The target was a lysozyme inhibitor LprI-like N-terminal domain-containing protein from Cyanophyceae.

Target sequence: MQKFFLAIASTTTFFTLLLTIRTFDIVASQSPTLQVAQQPNCKEPQTQMEINVCAGIEYQNADKRLNQVYQKLMPKLSAARKQKLIVAQRAWLNFRDTNCEFEMSQFEGGTMAPAAKAGCMAQLTKTRTTQLEQYIESAL

Starting minibinder: DDDDDDDADDDQDKTVAFFFRLALAFLRQLLRSGSPSPKDVRNLIRFVRLQLRRARQQAARRAARQ

A model of the two together, with the target as the first chain:
Amino acid sequence: MQKFFLAIASTTTFFTLLLTIRTFDIVASQSPTLQVAQQPNCKEPQTQMEINVCAGIEYQNADKRLNQVYQKLMPKLSAARKQKLIVAQRAWLNFRDTNCEFEMSQFEGGTMAPAAKAGCMAQLTKTRTTQLEQYIESAL
Amino acid sequence: DDDDDDDADDDQDKTVAFFFRLALAFLRQLLRSGSPSPKDVRNLIRFVRLQLRRARQQAARRAARQ
């Protein structure tokens, strides 16, 4: 009886040590510090890929700000006015997408076309954000 | 209200300036390549014309509020 107990305890201790080593290796291999050098310098991008990434980041920042302002405006509105803003915002999103596709279509192939589209998207999005900010300030 | 209009104008001006810097970066990349294609040169010119139009539109909006 005693030898069986020692054998079972020894195998479970060894198995638990193997599991802890494995989980430690997984966690250590996913350090976020290894990715800092991959971010482009958007003050002086060097390649077409970096130019396109930087243009996309400018649009993403504008879109994030629009969503923040939209979320601030919505609780200030009556239920009826919320529905009207939802309809208006959907129409505006469709206009933004179709207008920027038209502006991009003048470009020949992939070079600068993604950056041109992102620039169109950023500009329209910032203009819309200003319109929504004015509603917040006027308590509309 | 004047402060809000000024903030919006500053943000639009920064956006125009940002995309002019990207136009310059594209030009520098083409010059480093040594042999830019005519398509790339035409696309650079089109991109610059877009930023000039945006700058003129911003200037017109600012003038209309005065």
């Amino acid at each position: 009886m005693q030898k069986f107990f020692l054998a079972i305890a020894s195998t479970t201790t060894f198995f638990t040590l193997l599991l802890t080593i494995r989980t430690f290796d997984i966690v250590a291999s996913q350090s976020p510090t290894l990715q800092v050098a991959q971010q482009p310098n958007c003050k002086e991008p060097q390649t077409q890929m970096e130019i396109n990434v930087c243009a996309g980041i400018e649009y993403q920042n504008a879109d994030k700000r629009l969503n923040q302002v939209y979320q601030k405006l919505m609780p200030k509105l009556s239920a009826a006015r919320k529905q009207k803003l939802i309809v208006a915002q959907r129409a505006w999103l469709n206009f933004r997408d179709t207008n920027c596709e038209f502006e991009m279509s003048q470009f020949e192939g992939g070079t600068m076309a993604p950056a041109a589209k992102a620039g169109c998207m950023a500009q329209l999005t910032k203009t819309r954000t200003t319109q929504l900010e004015q509603y917040i300030e006027s308590a509309l | 209200d004047d402060d809000d209009d000024d903030d919006a104008d500053d943000d639009q001006d920064k956006t125009v300036a940002f995309f002019f810097r990207l136009a310059l970066a594209f030009l520098r990349q083409l010059l480093r390549s040594g042999s830019p294609s005519p398509k790339d040169v035409r696309n650079l010119i089109r991109f610059v014309r877009l930023q000039l139009r945006r700058a003129r539109q911003q200037a017109a909006r600012r003038a209309a509020r005065q």

All structures and effects on binding described here were computed by a prediction model, not measured in a laboratory.

The first variant combined F19W and A25G in the binder's first helix. Phe19 had rested against target Ala55, Glu58 and Gly119, and Ala25 against target Pro45 and Ile51. The result was a large predicted loss, leaving the starting design as the incumbent. Trp19 additionally reached target Ala118, while Gly25 only grazed Ile51. The larger ring may have fitted poorly, or glycine may have cost both packing and helix stability.

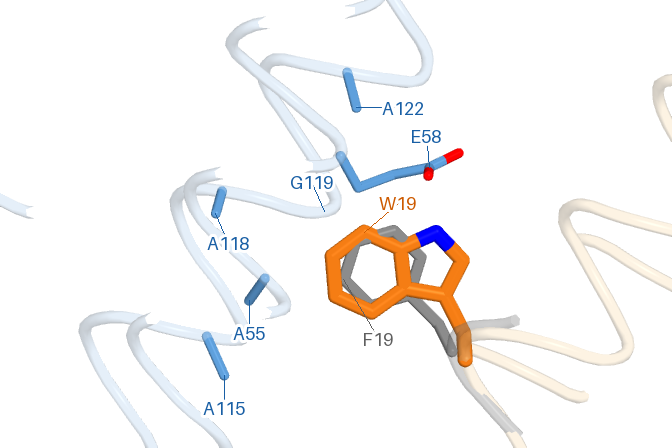
F19W beside target Ala55, Glu58, Ala118 and Gly119, with the old side chain gray, the new one orange and target residues blue. In every panel, a dashed line is a polar contact in that particular model; the text follows the consensus of the predictions, so the two can differ.

V16I was paired with Q29L. Val16 had no steady partner, while Gln29 touched target Thr47 and Gln48 and hydrogen-bonded to the latter's backbone. This variant was predicted to bind better and became the incumbent. Ile16 only brushed target Gln123, whereas Leu29 exchanged the hydrogen bond for contact with target Ile51, a plausible hydrophobic benefit.

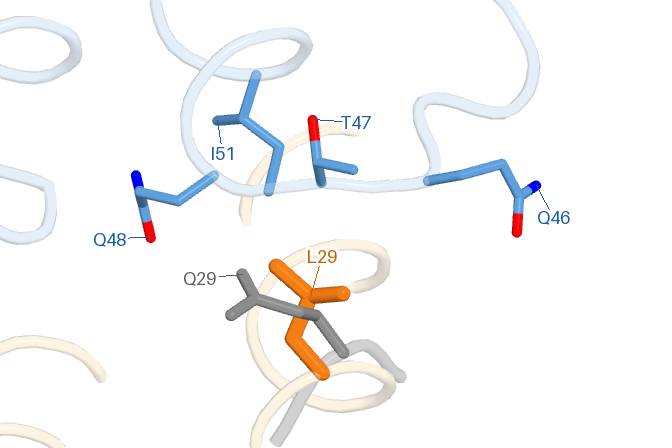
Q29L near target Thr47, Gln48 and Ile51.

D4I and F26Q came next. Asp4 had no lasting contact in the incumbent, and Phe26 lay against target Gln48, Thr111 and Met112. A predicted gain followed, and both mutations were kept. Ile4 met target Glu133, Gln134 and Glu137, perhaps helped by removing a negative charge from this acidic patch. Gln26 hydrogen-bonded to target Gln48 while touching Ile51 and Met112, apparently suiting a site of mixed polarity.

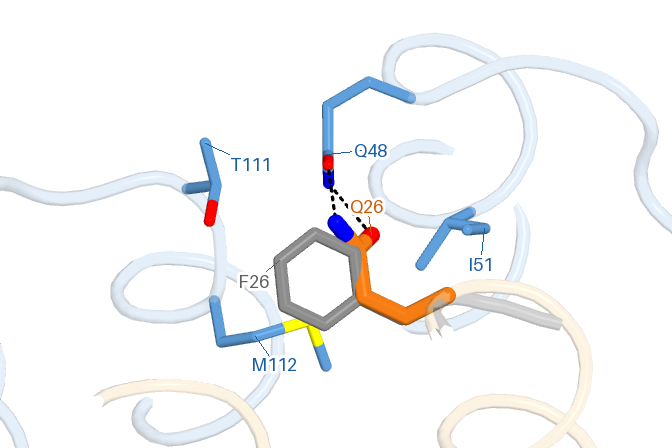
F26Q among target Gln48, Ile51, Thr111 and Met112.

D5L and N43D replaced two hydrogen-bonding residues: Asp5 bonded to target Gln134, and Asn43, in the second helix, to the backbone of target Phe107. Predicted binding was essentially unchanged, so the incumbent stayed. Leu5 skimmed target Thr130 and Gln134, and Asp43 still touched Phe107 without the bond. Either these bonds mattered little here or other shifts offset their loss.

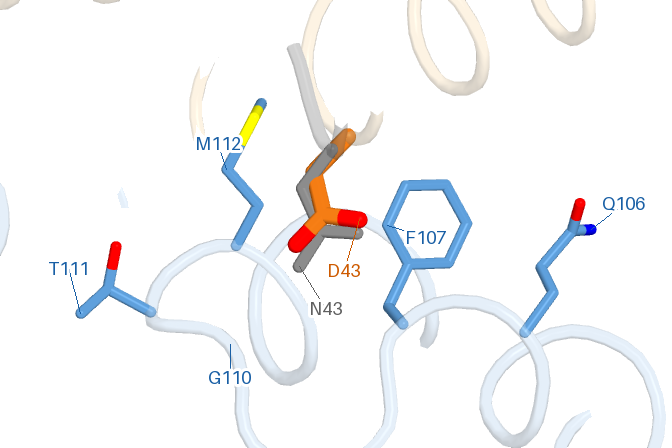
N43D near target Phe107, Gly110 and Met112.

Another variant carried I4D, Q12L, Q26F and L29I. Ile4 had touched the target's acidic patch, Gln12 and Gln26 had hydrogen-bonded to target Thr127 and Gln48 respectively, and Leu29 had contacted target Thr47 and Ile51. It was predicted to bind worse. Asp4 sat near the like-charged target Glu137, Leu12 met target Lys126, Phe26 could not bond to Gln48, and Ile29 lost Ile51. Undoing both D4I and F26Q may account for the decline.

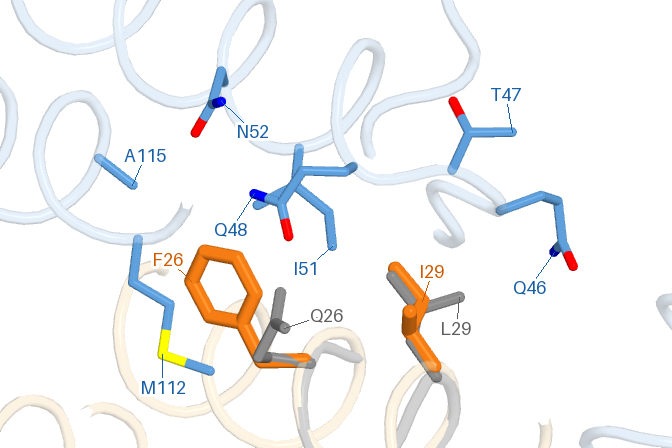
Q26F and L29I near target Thr47, Gln48, Ile51 and Met112, with the old binder laid onto the new pose.

I4S, Q12L, N43D and R46A were tested together. Besides the contacts of Ile4, Gln12 and Asn43 already described, Arg46 had touched target Phe107 and bonded to the backbone of target Gln106. No clear change in binding was predicted, and none was adopted. Ser4 hydrogen-bonded to target Glu137, Leu12 leaned on target Lys126, and Asp43 and Ala46 both still met Phe107. The long arginine therefore seemed dispensable, although compensation was possible.

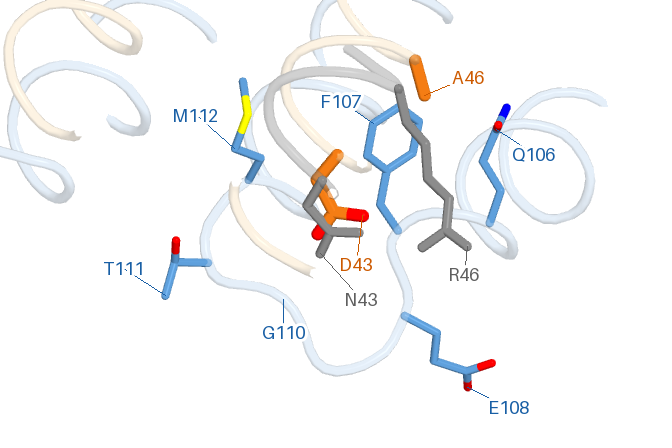
N43D and R46A near target Gln106, Phe107 and Glu108.

F18I and A25K altered Phe18, which covered target Cys54 and Glu58, and Ala25, which adjoined target Pro45 and Ile51. The pair produced a predicted loss. Ile18 scarcely reached Glu58, and Lys25 formed a salt bridge with target Glu44 but lost Ile51. The new ion pair apparently could not repay the lost packing.

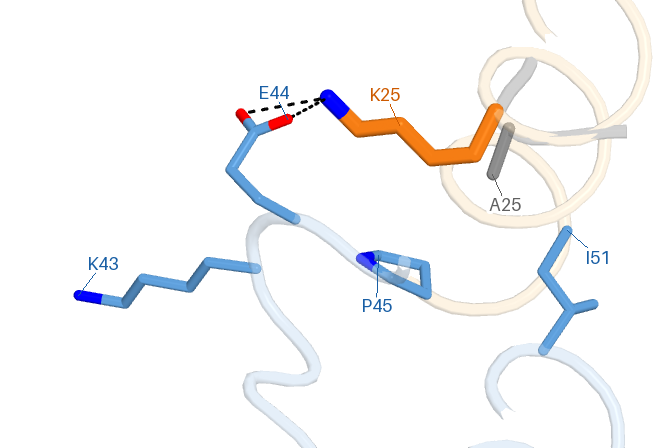
A25K near target Glu44, Pro45 and Ile51.

I4T, F18V, Q26F and R53K changed the residues facing the target's acidic patch, Cys54 and Gln48, along with Arg53, which formed a salt bridge with target Glu103. Binding was predicted to be worse. Thr4 bonded to target Glu137, but Val18 lost Cys54, Phe26 lost the Gln48 bond, and Lys53 hardly reached Glu103. Any of these losses could have contributed.

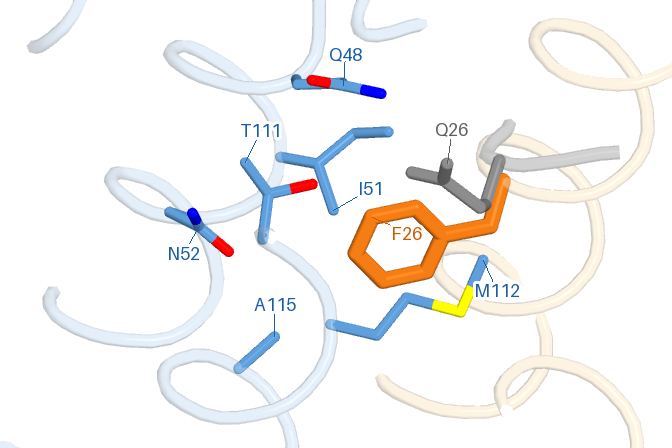
Q26F near target Gln48, Ile51, Met112 and Ala115.

I4D and Q12D placed aspartates where Ile4 had met target Glu133, Gln134 and Glu137, and Gln12 had bonded to target Thr127. This variant was predicted to bind far worse. Neither aspartate held a steady contact. Extra negative charge on an already acidic binder segment may have pushed it from the target's glutamates.

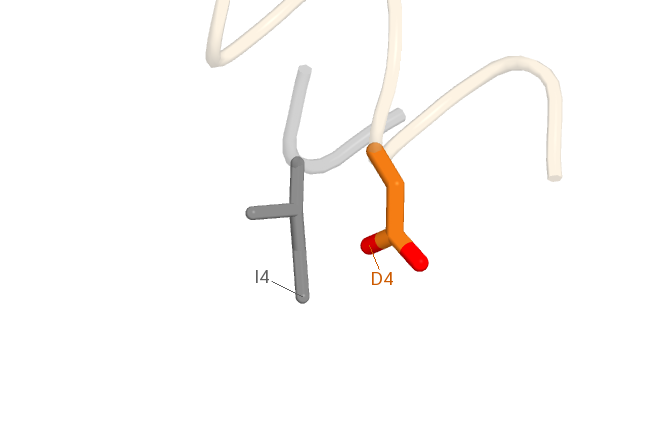
I4D, with the old binder laid onto the new pose and no target residue close enough to be drawn.

K39Q and F47R both fell in the second helix. Lys39 had bonded to the backbone of target Glu108, and Phe47 had nestled among target Phe107, Met112, Ala115 and Ala116. A large predicted loss resulted. Gln39 preserved the backbone bond, but Arg47 retained only Phe107, suggesting that a charged side chain could not replace the ring in this hydrophobic site.

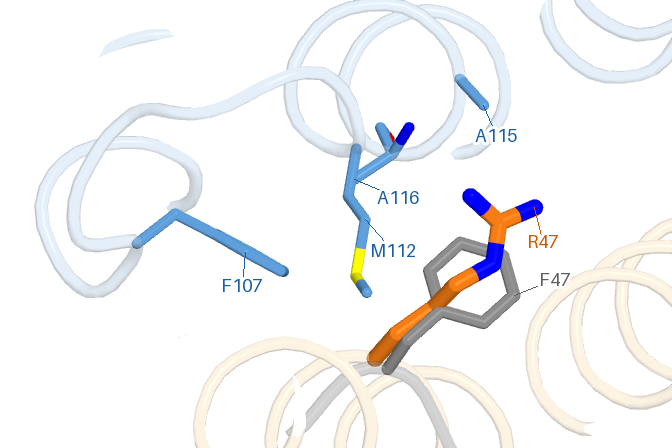
F47R beside target Phe107, Met112, Ala115 and Ala116.

D11Y and K39Y replaced Asp11, salt-bridged to target Lys126, and Lys39, bonded to the target Glu108 backbone. The variant was predicted to bind much worse. Tyr11 touched target Arg65 and Lys126, and Tyr39 bonded to the backbone of target Glu108 and Gly110. Losing the acid beside those basic residues was a plausible cause.

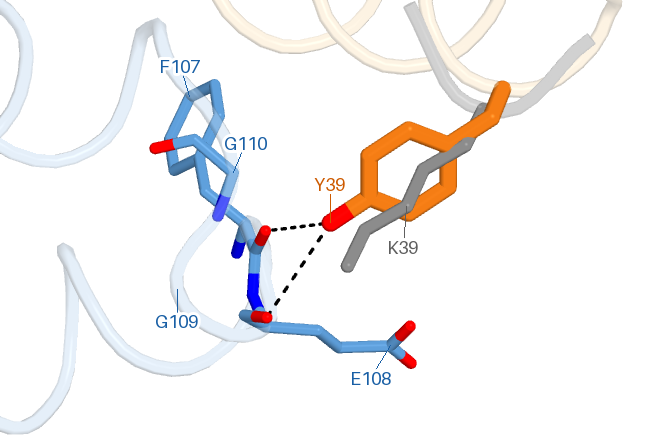
K39Y near target Glu108, Gly109 and Gly110.

I4D and Q12D returned with L27F and L29I. Ile4 had faced the target's acidic patch, Gln12 target Thr127, and Leu29 target Thr47 and Ile51, while Leu27 had no regular partner. The predicted loss was large. No reliable binding arrangement emerged, so contacts could not explain it, although the aspartate pair had already fared badly.

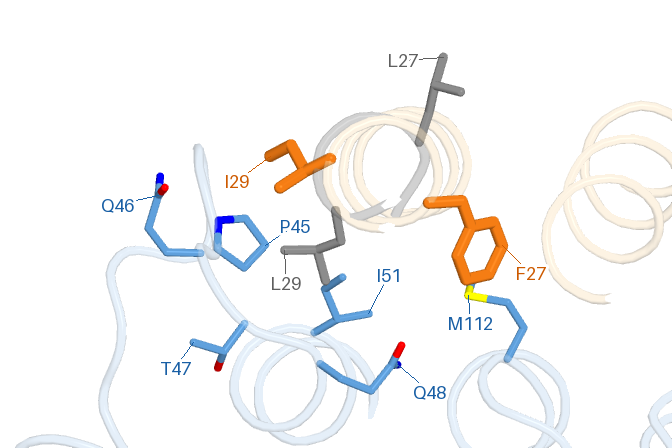
L29I and L27F near target Thr47, Gln48 and Ile51, with the variant laid onto the earlier design's pose.

L22F and L44Y enlarged Leu22, which touched target Ala55, and Leu44, which had no steady target contact. Predicted binding was far worse, and the binder could not be placed with confidence. Crowding at the interface or between the binder's helices was conceivable, but no contacts were available to test this.

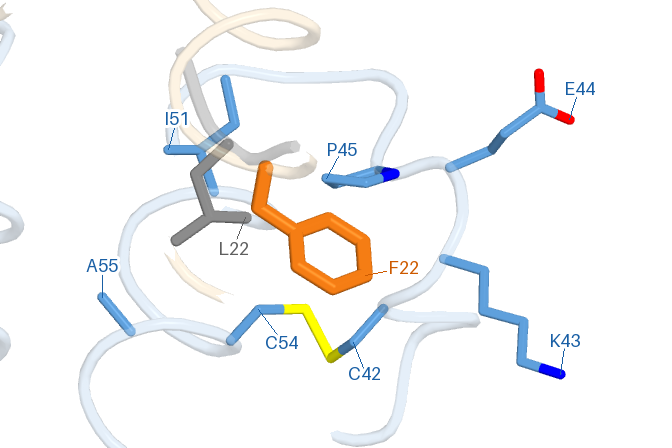
L22F near target Pro45, Ile51 and Ala55, with the variant laid onto the earlier design's pose.

D1S joined D5L, Q12L and R46A. Asp1 had lain near the like-charged target Glu137, while Asp5, Gln12 and Arg46 had bonded to target Gln134, Thr127 and the Gln106 backbone respectively. This combination was predicted to bind better and became the incumbent. Ser1 hydrogen-bonded to Glu137, Leu5 made only glancing contacts, Leu12 met target Lys126, and Ala46 met target Phe107. The unchanged binder Asn43 gained contacts with target Gly110 and Met112. The last three mutations had appeared in neutral variants containing N43D, so relieving repulsion at position 1, retaining Asn43, or both may have made the difference.

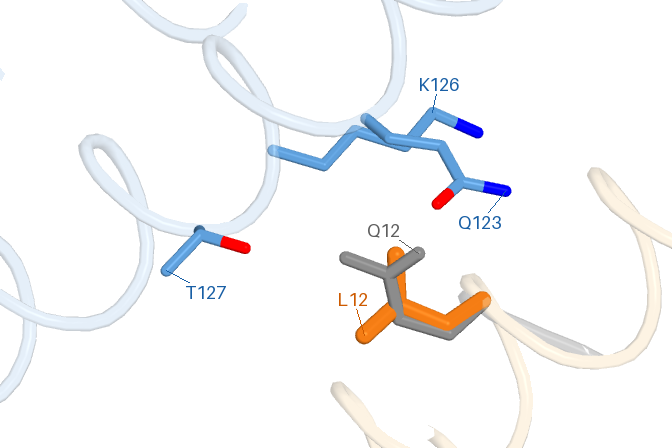
Q12L near target Gln123, Lys126 and Thr127.

L22E, A25M, K39Q and F47P were then combined. Leu22 had touched target Ala55, Ala25 target Pro45 and Ile51, Lys39 target Glu108, and Phe47 the hydrophobic site around target Met112. They gave a large predicted loss, with no trustworthy placement from which to read contacts. A buried charge at 22 and a helix-breaking proline at 47 were both plausible causes.

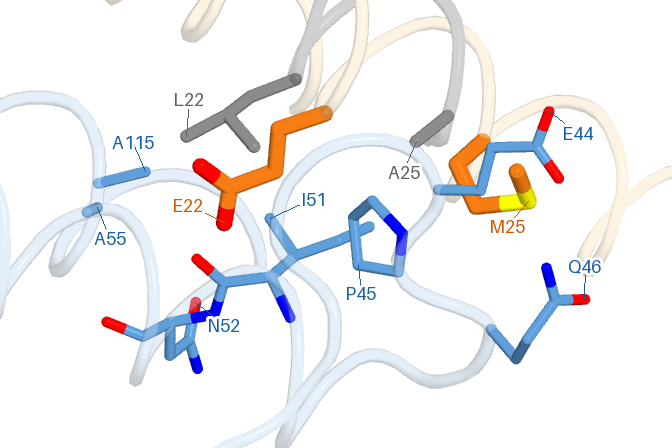
L22E and A25M near target Pro45, Ile51 and Ala55, with the variant laid onto the earlier design's pose.

N43D was revisited with L44M. Asn43 now bonded to the backbone of target Phe107, Thr111 and Met112, while Leu44 only brushed Met112. The variant was predicted to bind worse. Met44 remained marginal, and Asp43 touched Phe107 but lost the backbone bonds. Aspartate lacks asparagine's side-chain hydrogen-bond donor, and the swap probably cost more than before because Asn43 had become more extensively engaged.

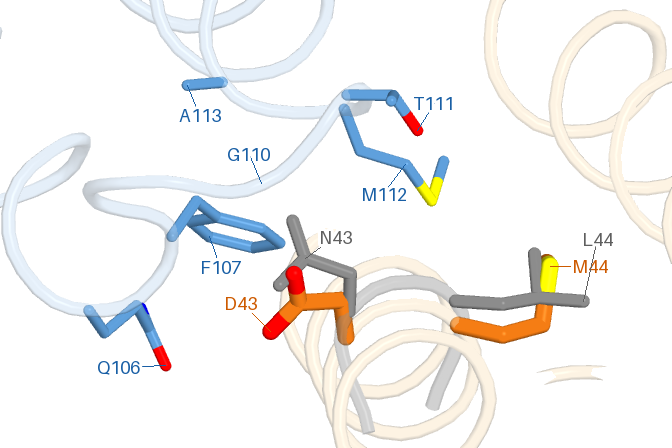
N43D and L44M near target Phe107, Thr111 and Met112.

I4P and L22Y replaced Ile4, against target Glu133 and Glu137, and Leu22, against target Ala55. Binding was predicted to be much worse. Pro4 made only faint contact, binder Ser1 lost its bonds to Glu137, and Tyr22 left Ala55 for target Ile51 and Ala115. Proline may have distorted the start of the helix, and tyrosine may have been too bulky.

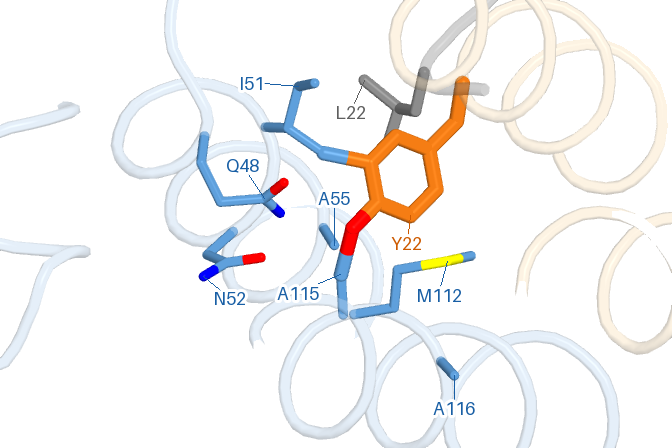
L22Y near target Ile51, Ala55 and Ala115.

I4M, I16P, F19L and L22Y all lay in the first helix. Ile4 had touched target Glu133 and Glu137, Ile16 had grazed target Gln123, and Phe19 and Leu22 had shared target Ala55. Another large predicted loss followed. The binder's position was too uncertain to assign contacts, though a mid-helix proline and the altered central packing were both suspect.

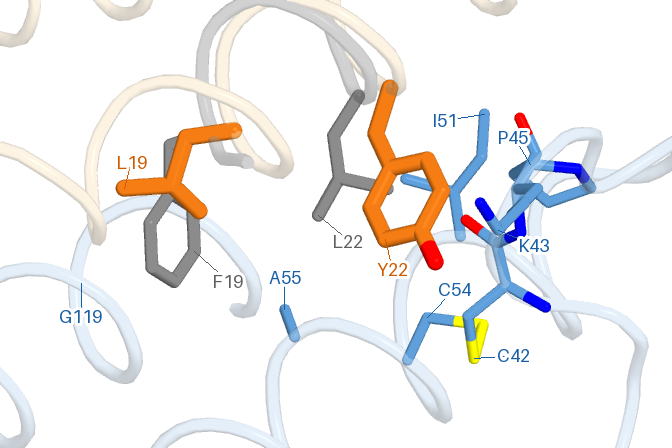
L22Y and F19L near target Ile51, Ala55 and Gly119, with the variant laid onto the earlier design's pose.

A25E and F47Y changed Ala25, beside target Pro45 and Ile51, and Phe47, among target Phe107, Met112, Ala115 and Ala116. This variant was predicted to bind far worse. Glu25 lost Ile51, and Tyr47 lost Ala115. A charge and a hydroxyl may each have been poorly accommodated on these nonpolar surfaces.

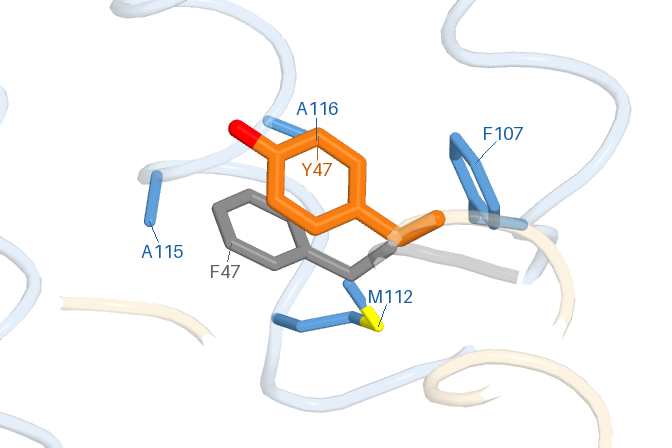
F47Y beside target Phe107, Met112, Ala115 and Ala116.

The best design overall carried D1S, D4I, D5L, Q12L, V16I, F26Q, Q29L and R46A. It had a confidently modelled interface and was predicted to bind far better than the starting design.

Final sequence: SDDILDDADDDLDKTIAFFFRLALAQLRLLLRSGSPSPKDVRNLIAFVRLQLRRARQQAARRAARQ

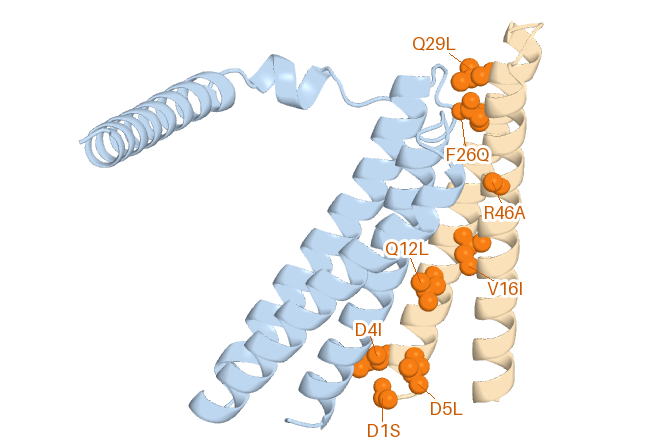
The final complex, with the target pale blue, the binder pale orange and side chains that differ from the start shown as orange spheres.

Because mutations always came in groups, preferences at single positions remained inferences. The predictions favored a hydrophobic center on the binder: Phe18 against target Cys54, Phe19 and Leu22 around target Ala55, a small Ala25 and Leu29 beside target Ile51, and Phe47 among target Phe107, Met112, Ala115 and Ala116. Around it they favored matched polar groups, with binder Gln26 bonding to target Gln48, Asn43 to the target backbone at Phe107, Thr111 and Met112, Asp11 pairing with target Arg65 and Lys126, and Arg53 with target Glu103. Uncharged residues were preferred at binder positions 1 and 4, facing target Glu137. The predictions argued against aspartates at binder positions 4 and 12, larger rings at 19 or 22, smaller side chains at 18, charges at 22, 25 or 47, and proline within either helix.